# Mutations in an antibody Fv against a ureidoglycine aminohydrolase cupin protein

The target is the (S)-ureidoglycine aminohydrolase cupin domain-containing protein from Gammaproteobacteria.

Target (residues written without a prefix): MAPERCLRGQPEQTLWNQFQDSTKQMLSGIWECTEGKWNADYSSKNEFCHILAGKVVLTDEAGGASTFSVGDSFVIPAGFVGTWEVLEPVRKLYVIVTPN

Starting Fv (H: for heavy, L: for light, each chain numbered sequentially): VH: QVQLVESGGGVVRPGRSLRLSCAASGFTSFNIEMNWVRQAPGKGLEWVAYILELLEIEYYRDSVKGRFTISRDDSKNTLYLQMNSLRTEDTAVYYCARDGDNSASDYLFSNSLAVWGLGTTVTVSS VL: DIVMTQSPLSLSVTPGEPASISCRSSQSLVQSNGNYYLDWYLQKPGHSPQLLIYLASNRHSGVPDRFSGSGSGTEYTLKISRVEAEDVGVYYCMQNLPFRLTFGQGTKLEIK

Predicted complex (target, then binder):
């Protein structure tokens, strides 16, 4: 990720983008990341996440924090602005859909 | 007709900076992996950098990490490569490349480089 | 990084005869979805590279059927059943497991 977005640590991402539909509006696959924290902006996307390993915290601009770990599923809706924080090296199944 | 057009190459001395641009046109898909690939005179192809803006992911070959920054301006459908602290070994033709539009769903899980620009030449010499 | 090793590095072929290029990877290119993450590219003299084969064996649109790809695991082959004059150039294999793409050294194909 871009260093200017990084708030703590040096998180390293790995991605296996296993599916894209023919219009490339929907992406799905497996994502991994090491410990760290960064600014995240979901202005143009919705993301379904299922955590396969590790622990993460998403915090919105108002300071509302949600923690997710192995077995949790959640949706990050379009318009979310805040932070991703990886507390334990994480693996997730993702599905990302752009509205347009 | 899909097209990628690189620009911003030139002749510079070591230690200087250049910014390359890659203008994309004719595509109907924009949420896609994009790459810079370079080729030194008389040498083979060498991957330089990768971006998937939708997932906020950037990667660099080790030899350019910390010196080069890949970025994308969604409003202009333009890919950039900011090259700082240039070295003579960075001398090459630089290509941008991406997959095509409306790919068959049964192969959509690869970063295949179906569309290439014509390249822009960067020469770093004293 | 995954190292891609091509053989031979140079090939001189009589028109109409077959050609074969090998590519070996330092790691398996197979993913759990059963796909082989290996592409083949041709760079004709004076031109940008062009995609020939993706996912080891699928021809890209517009590529003549005399080109075929095969292989699995760490071993991959590009075959040209009958070489034509327009096939001159440098052939590259490329692994595209995310995200660190690596190319083979290239195989220069010339006409005798």
């Amino acid at each position: 990720m871009a260093p200017e977005r990084c708030l703590r640590g040096q998180p390293e991402q790995t991605l296996w983008n296993q599916f894209q539909d023919s219009t490339k509006q929907m992406l799905s696959g497996i994502w991994e990341c090491t410990e760290g924290k960064w600014n995240a902006d979901y202005s143009s996307k919705n993301e379904f996440c299922h955590i396969l390993a590790g622990k993460v915290v998403l915090t919105d601009e108002a300071g509302g924090a949600s923690t997710f770990s192995v077995g949790d599923s959640f949706v990050i809706p379009a318009g979310f602005v805040g932070t991703w924080e990886v507390l334990e090296p994480v693996r997730k199944l993702y599905v990302i859909v752009t509205p347009n | 007709q899909v097209q990628l057009v690189e620009s911003g190459g030139g002749v510079v001395r070591p230690g200087r900076s250049l910014r390359l641009s890659c203008a994309a046109s004719g595509f109907t898909s924009f949420n896609i992996e994009m790459n810079w690939v370079r080729q030194a005179p008389g040498k083979g192809l060498e991957w330089v950098a990768y971006i998937l803006e939708l997932l906020e992911i950037e990667y660099y070959r080790d030899s350019v990490k910390g010196r080069f920054t890949i970025s994308r301006d969604d409003s202009k459908n333009t890919l950039y490569l900011q090259m700082n602290s240039l070295r003579t070994e960075d001398t090459a033709v630089y290509y941008c490349a991406r997959d095509g539009d409306n790919s068959a769903s049964d192969y959509l899980f690869s970063n295949s480089l179906a569309v290439w620009g014509l390249g822009t030449t960067v020469t770093v010499s004293s | 990084d995954i190292v891609m090793t091509q053989s031979p590095l140079s090939l001189s072929v009589t028109p109409g005869e077959p050609a074969s290029i090998s590519c070996r990877s330092s790691q398996s290119l197979v993913q759990s979805n059963g796909n082989y993450y290996l592409d083949w590219y041709l760079q004709k003299p004076g031109h940008s590279p062009q995609l020939l084969i993706y996912l080891a064996s699928n021809r890209h649109s517009g590529v003549p059927d005399r080109f075929s790809g095969s292989g699995s695991g760490t071993e991959y082959t590009l075959k040209i059943s009958r070489v034509e004059a327009e096939d001159v150039g440098v052939y590259y294999c490329m692994q595209n497991l995310p995200f660190r793409l690596t190319f083979g050294q290239g195989t220069k194909l010339e006409i005798k």

All structures and outcomes here are model predictions, not measurements.

## H:L55K and H:G100Y

What happens with lysine in CDR-H2 and tyrosine in CDR-H3? The pair is predicted to impair binding. H:L55 rests against the target's L15, Y94 and I96, a hydrophobic patch that probably suits a charge poorly, while H:G100 only grazes K24. The candidate cannot be placed reliably on the target, and either mutation could be responsible.

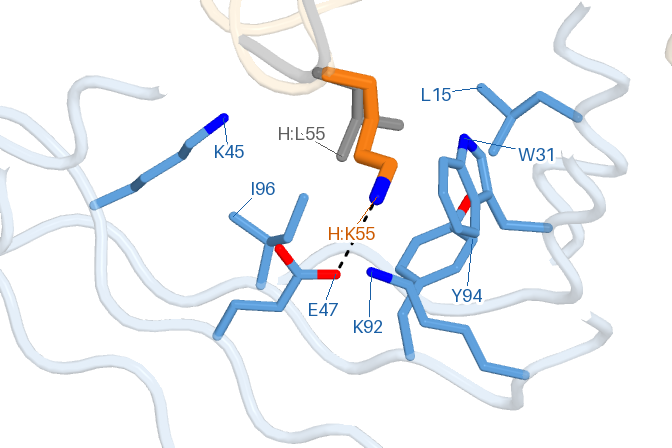
H:L55K, with the old side chain gray, the new one orange, and target residues including L15, Y94 and I96 blue. In every panel, a dashed line is a polar contact in that particular model; the text follows the consensus of the predictions, so the two can differ.

## H:N31Q and H:I57H

How do a longer amide in CDR-H1 and histidine in CDR-H2 fare? They score below the start, still the running best. H:N31 lies against T98, and H:I57 against Q13 and L15. Polar histidine may be a poorer partner for L15, but the candidate has no dependable pose and neither mutation is tested alone.

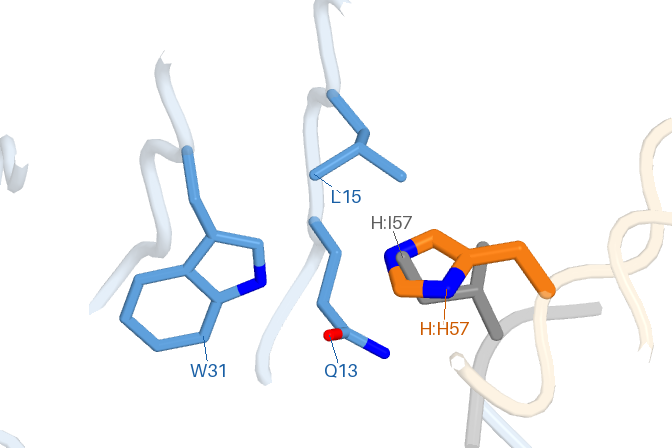
H:I57H beside target Q13, L15 and W31.

## H:E56D

Does shortening this CDR-H2 acid by one carbon matter? It is predicted to improve binding and is carried forward. Aspartate keeps glutamate's salt bridge to R5 but gives up its hydrogen bonds to R5, Q13 and D41. L:F99 gains contact with Q13, while H:E58 and H:D99 lose salt bridges. A shorter side chain may cost less to hold still, though the contacts alone do not explain the gain.

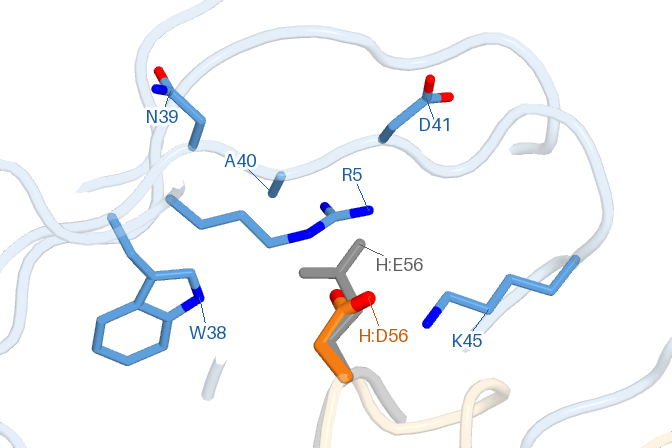
H:E56D with target R5, N39 and D41.

## L:Q31S and L:Y37Q

What about two smaller side chains in CDR-L1? Predicted binding is about the same, and the running best stands. L:Q31 packs against W16 and hydrogen-bonds to it, which serine does not; neither residue at L:37 holds a contact. New hydrogen bonds from L:S32 and L:N33 to Q18 may offset the loss.

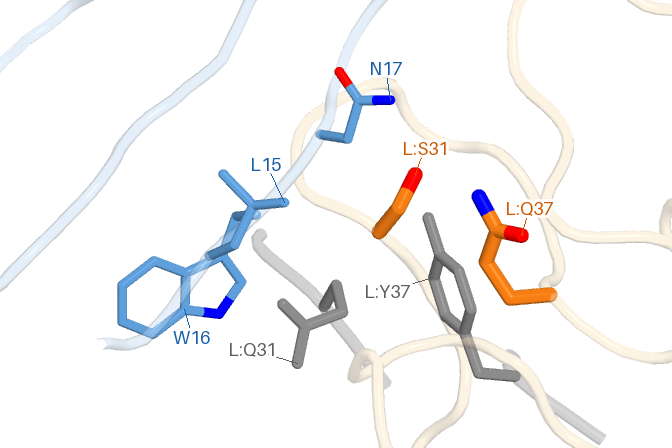
L:Q31S and L:Y37Q with target L15, W16 and N17.

## H:L55P

How does proline compare with leucine in CDR-H2? It scores far below the running best, with no trustworthy pose. Leucine covers the target's strand residues L15 and I96. Proline is also nonpolar, but it reaches less far and restricts the backbone, so both packing and loop shape probably suffer.

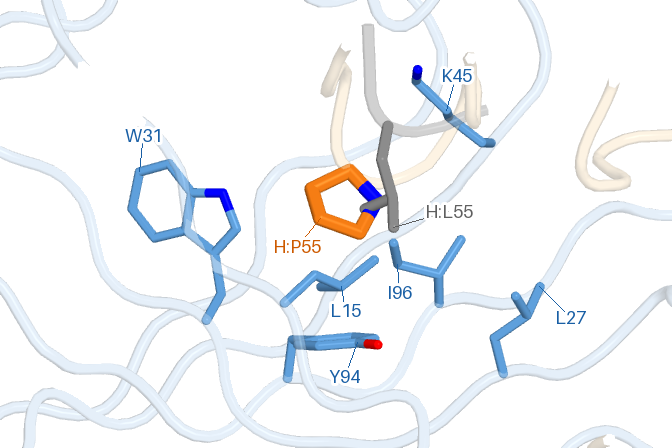
H:L55P near target L15, Y94 and I96.

## H:F30D and H:I32V

What follows when CDR-H1 trades a ring for an acid and trims an isoleucine? The candidate is predicted to bind better and becomes the running best. Neither residue at H:30 holds a target contact, but H:V32 meets K24, which isoleucine was not steadily touching. H:Y59 also gains packing with Q13 and a hydrogen bond to the T14 backbone. The loops may settle more favorably, though neither mutation can take sole credit.

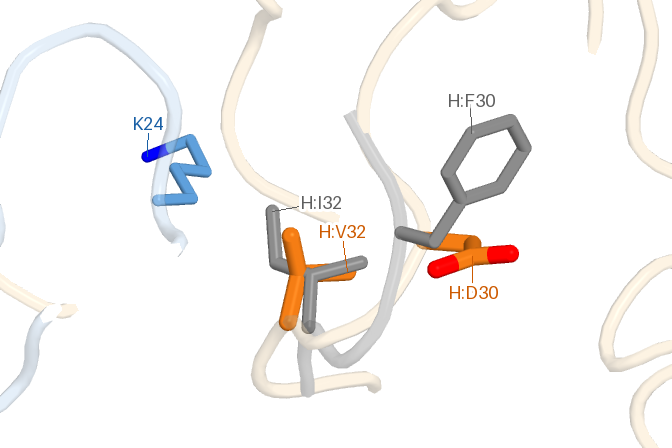
H:I32V and H:F30D with target K24.

## H:D56S and H:S103F

Where do serine in CDR-H2 and phenylalanine in CDR-H3 leave the design? It scores about level with the running best and is not kept. H:S56 replaces the salt bridge to R5 with a hydrogen bond, and H:F103 loses serine's contact with S22. A small polar group may be enough beside R5, unless the two mutations offset each other.

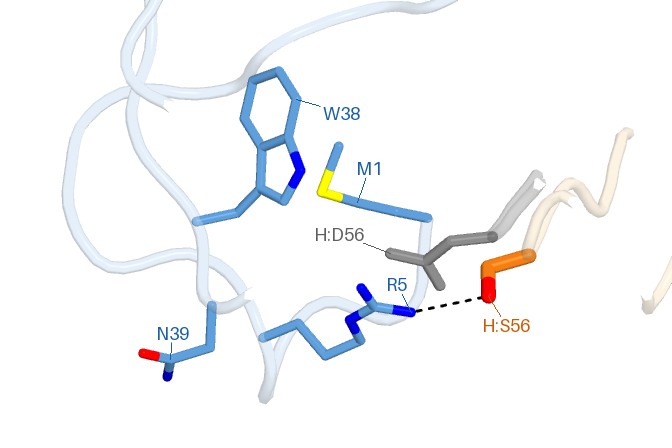
H:D56S beside target M1, R5 and N39.

## H:N102D and H:L108P

What do an acid and a proline do in CDR-H3? Together they are predicted to stabilize the complex, and both are carried forward. H:102 has no lasting target contact before or after, and H:P108 only brushes Q18, where leucine held no contact. Elsewhere H:N31 gains L27 and H:Y59 loses its bond to T14. Proline might stiffen the loop in a useful shape, but its effect is not isolated.

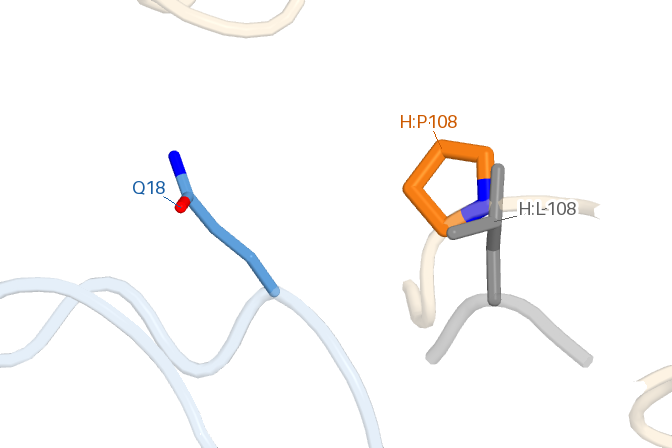
H:L108P near target Q18.

## H:L55P and H:I57L

How does proline at H:55 behave alongside leucine at H:57? The candidate is predicted to bind far worse, and its placement is uncertain. In the running best both positions contact L15, with H:L55 also reaching I96 and H:I57 reaching Q13. Proline's earlier result makes it the likely cause, leaving H:I57L hard to judge.

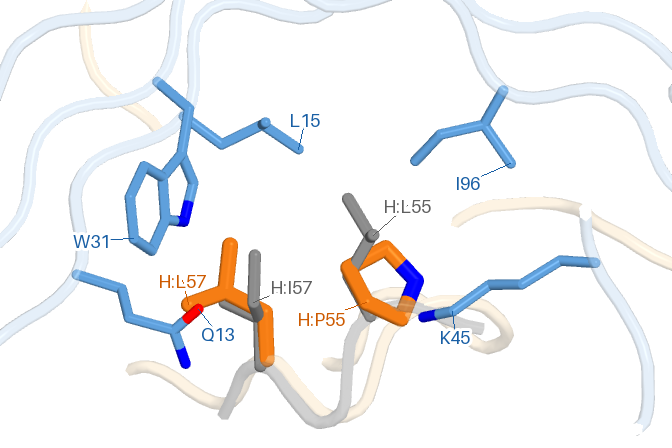
H:L55P and H:I57L laid onto the earlier design's pose, with target Q13, L15 and I96.

## H:D56L

What if the CDR-H2 aspartate becomes a hydrophobe of similar shape? This is predicted to destabilize the complex greatly. Aspartate pairs with R5 and hydrogen-bonds to the backbone of M1 and A2. Leucine touches R5 and A40 and keeps the backbone bond to Q13, but loses those other polar links. The site appears to need polarity more than packing.

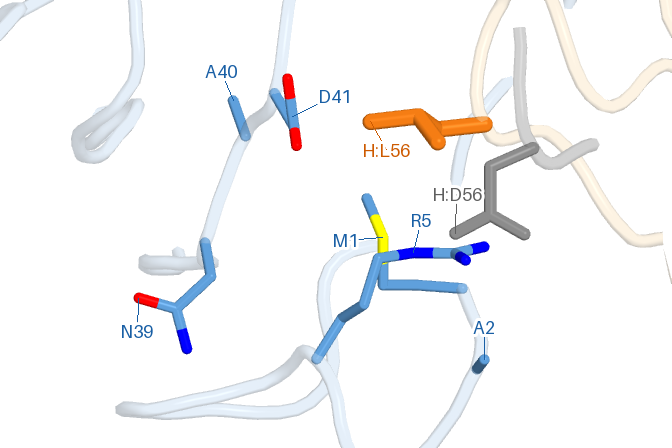
H:D56L among target M1, A2, R5 and A40.

## H:E33A and H:G100A

How are alanines in CDR-H1 and CDR-H3 received? They score far below the running best. H:A33 loses glutamate's faint contact with N17, and H:A100 skims K24 just as glycine does. These small differences do not explain the drop. H:F27 loses K24 and H:N31 loses L27, so an indirect effect on loop shape is possible.

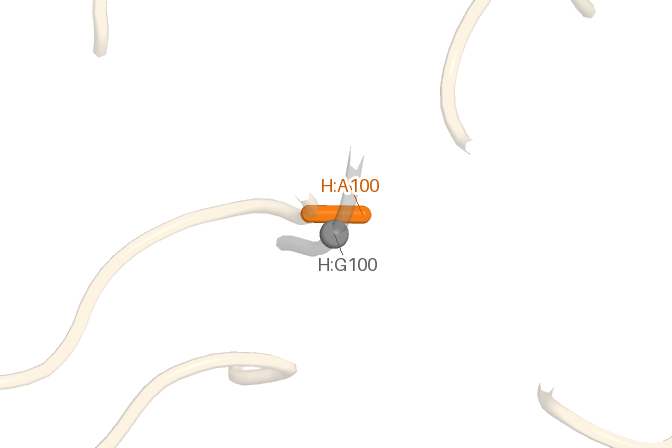
H:G100A, with no target residue close enough to draw.

## H:D56L and H:R98Q

What comes of pairing leucine at H:56 with glutamine at the base of CDR-H3? The pair is predicted to impair binding severely. Glutamine removes a positive charge near the target's K24, but leucine again forfeits the R5 salt bridge and the bonds to M1 and A2. Any relief from repulsion seems too small to compensate.

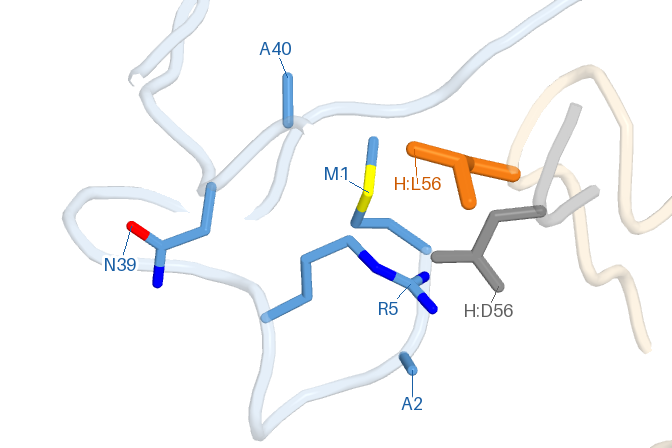
H:D56L with target M1, A2 and R5.

## L:F99P

What does proline do in place of a CDR-L3 phenylalanine? It scores above the running best and is kept. Phenylalanine lies against T14, whereas proline has no steady partner. Its neighbor L:P98, however, gains packing with T14 and L15, which suggests that the new proline helps by positioning the loop against this strand.

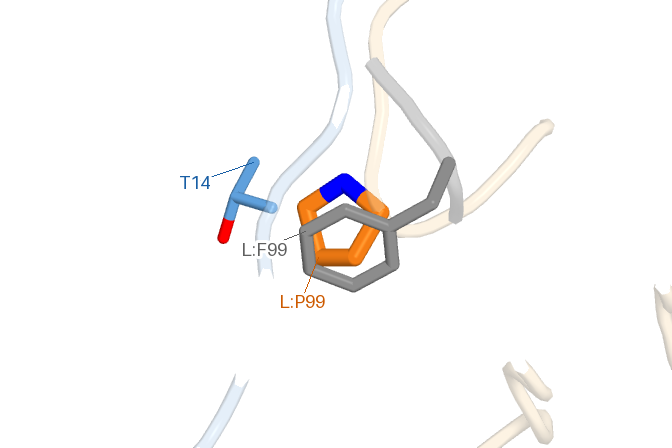
L:F99P near target T14.

## H:F109L

How does leucine compare with this CDR-H3 ring? It is predicted to bind far worse. Phenylalanine spans N17, Q18, F19 and Q20, and its backbone hydrogen-bonds to that of Q18. Leucine loses Q20 and that bond, while H:D99 loses its salt bridge to K24. The broad ring probably helps seat the whole loop.

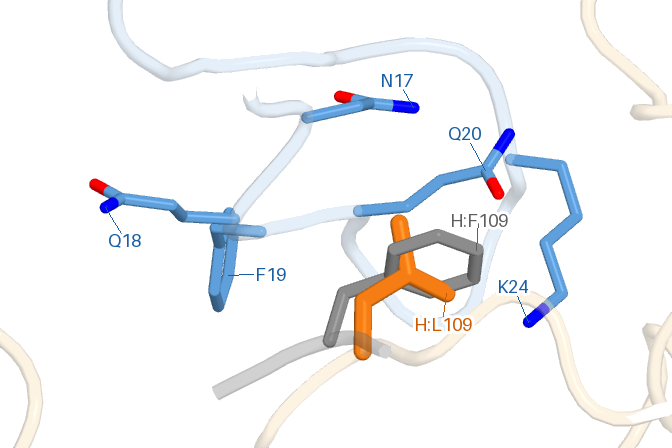
H:F109L along target N17, Q18, F19 and Q20.

## H:L54T and H:R98E

What results from threonine in CDR-H2 and a charge reversal in CDR-H3? The candidate is predicted to destabilize the complex. H:T54 keeps the backbone bond to K45 but exchanges leucine's packing with L27 and T98 for I96. H:E98 removes the like charge near K24 without forming a salt bridge. Reduced hydrophobic cover may be the cost, though the two effects cannot be separated.

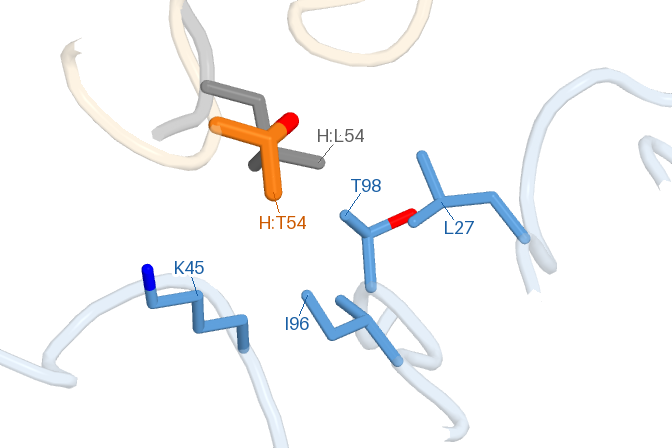
H:L54T among target L27, K45, I96 and T98.

## H:I57F

What happens when this CDR-H2 isoleucine becomes aromatic? The candidate scores far below the running best. Phenylalanine keeps Q13 and L15 and adds T14, but H:F27 loses K24, and H:N31 loses L27 and its hydrogen bond to T98. The larger ring may shift the Fv, gaining local contact at the expense of CDR-H1.

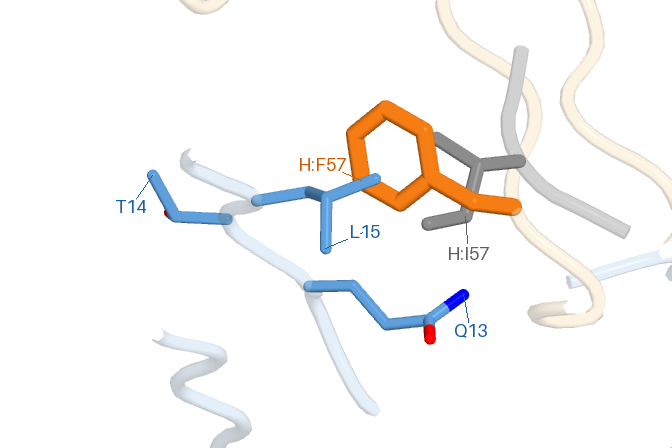
H:I57F beside target Q13, T14 and L15.

## H:L52I and H:F109Y

What do a leucine isomer in CDR-H2 and an added hydroxyl in CDR-H3 bring? They are predicted to impair binding greatly. Tyrosine retains all of phenylalanine's contacts, and H:I52 still grazes L15 but no longer L27. The same CDR-H1 contacts disappear as with H:I57F, suggesting another shift, but the local contacts do not show which mutation is responsible.

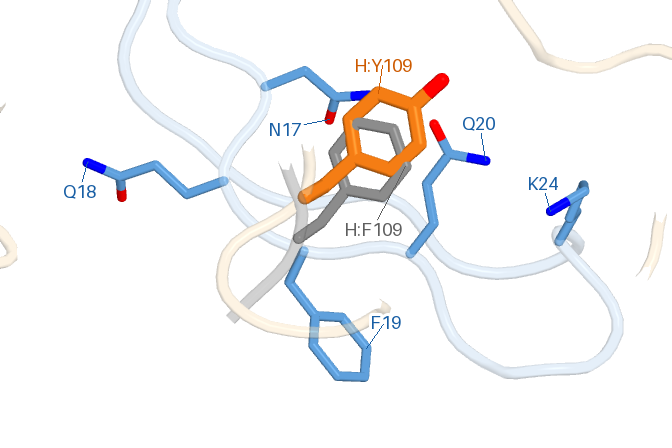
H:F109Y with target N17, Q18, F19 and Q20.

## What this target wants from a binder

The best design overall carries H:F30D, H:I32V, H:E56D, H:N102D, H:L108P and L:F99P. It is predicted to bind far better than the start, with a confidently modelled interface.

Its sequence: VH: QVQLVESGGGVVRPGRSLRLSCAASGFTSDNVEMNWVRQAPGKGLEWVAYILELLDIEYYRDSVKGRFTISRDDSKNTLYLQMNSLRTEDTAVYYCARDGDDSASDYPFSNSLAVWGLGTTVTVSS VL: DIVMTQSPLSLSVTPGEPASISCRSSQSLVQSNGNYYLDWYLQKPGHSPQLLIYLASNRHSGVPDRFSGSGSGTEYTLKISRVEAEDVGVYYCMQNLPPRLTFGQGTKLEIK

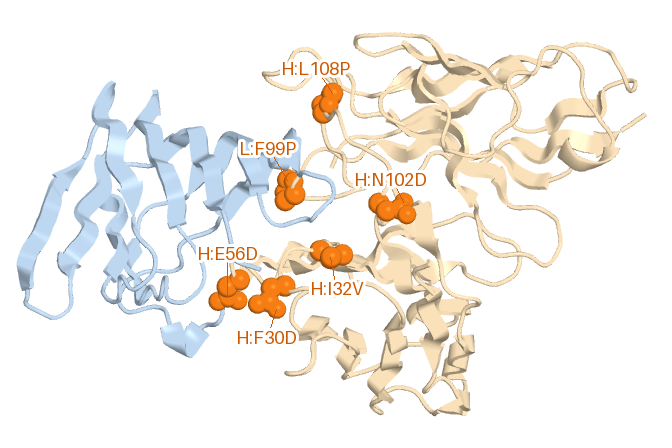
The final complex, with the target pale blue, the binder pale orange and side chains that differ from the start as orange spheres.

The predictions favor aliphatic side chains over the target's L15, L27 and I96, supplied by H:L54, H:L55 and H:I57. Beside R5 they favor a short polar residue at H:56: aspartate scores above glutamate, and serine holds level in a paired mutation. Along N17 to Q20 they favor phenylalanine at H:109.

Around this core, H:N31 and H:Y59 supply hydrogen bonds, H:D99 pairs with K24, CDR-L1 meets W16 and Q18, and L:P98 covers T14 to W16, apparently helped by proline at L:99. Most retained mutations make little direct contact, so loop shape seems to matter too.

The predictions argue against proline at H:55, leucine at H:56 or H:109, and phenylalanine at H:57. Polar replacements at H:54, H:55 and H:57, alanines at H:33 and H:100, and H:L52I with H:F109Y also look unfavorable, though that evidence comes only from paired mutations.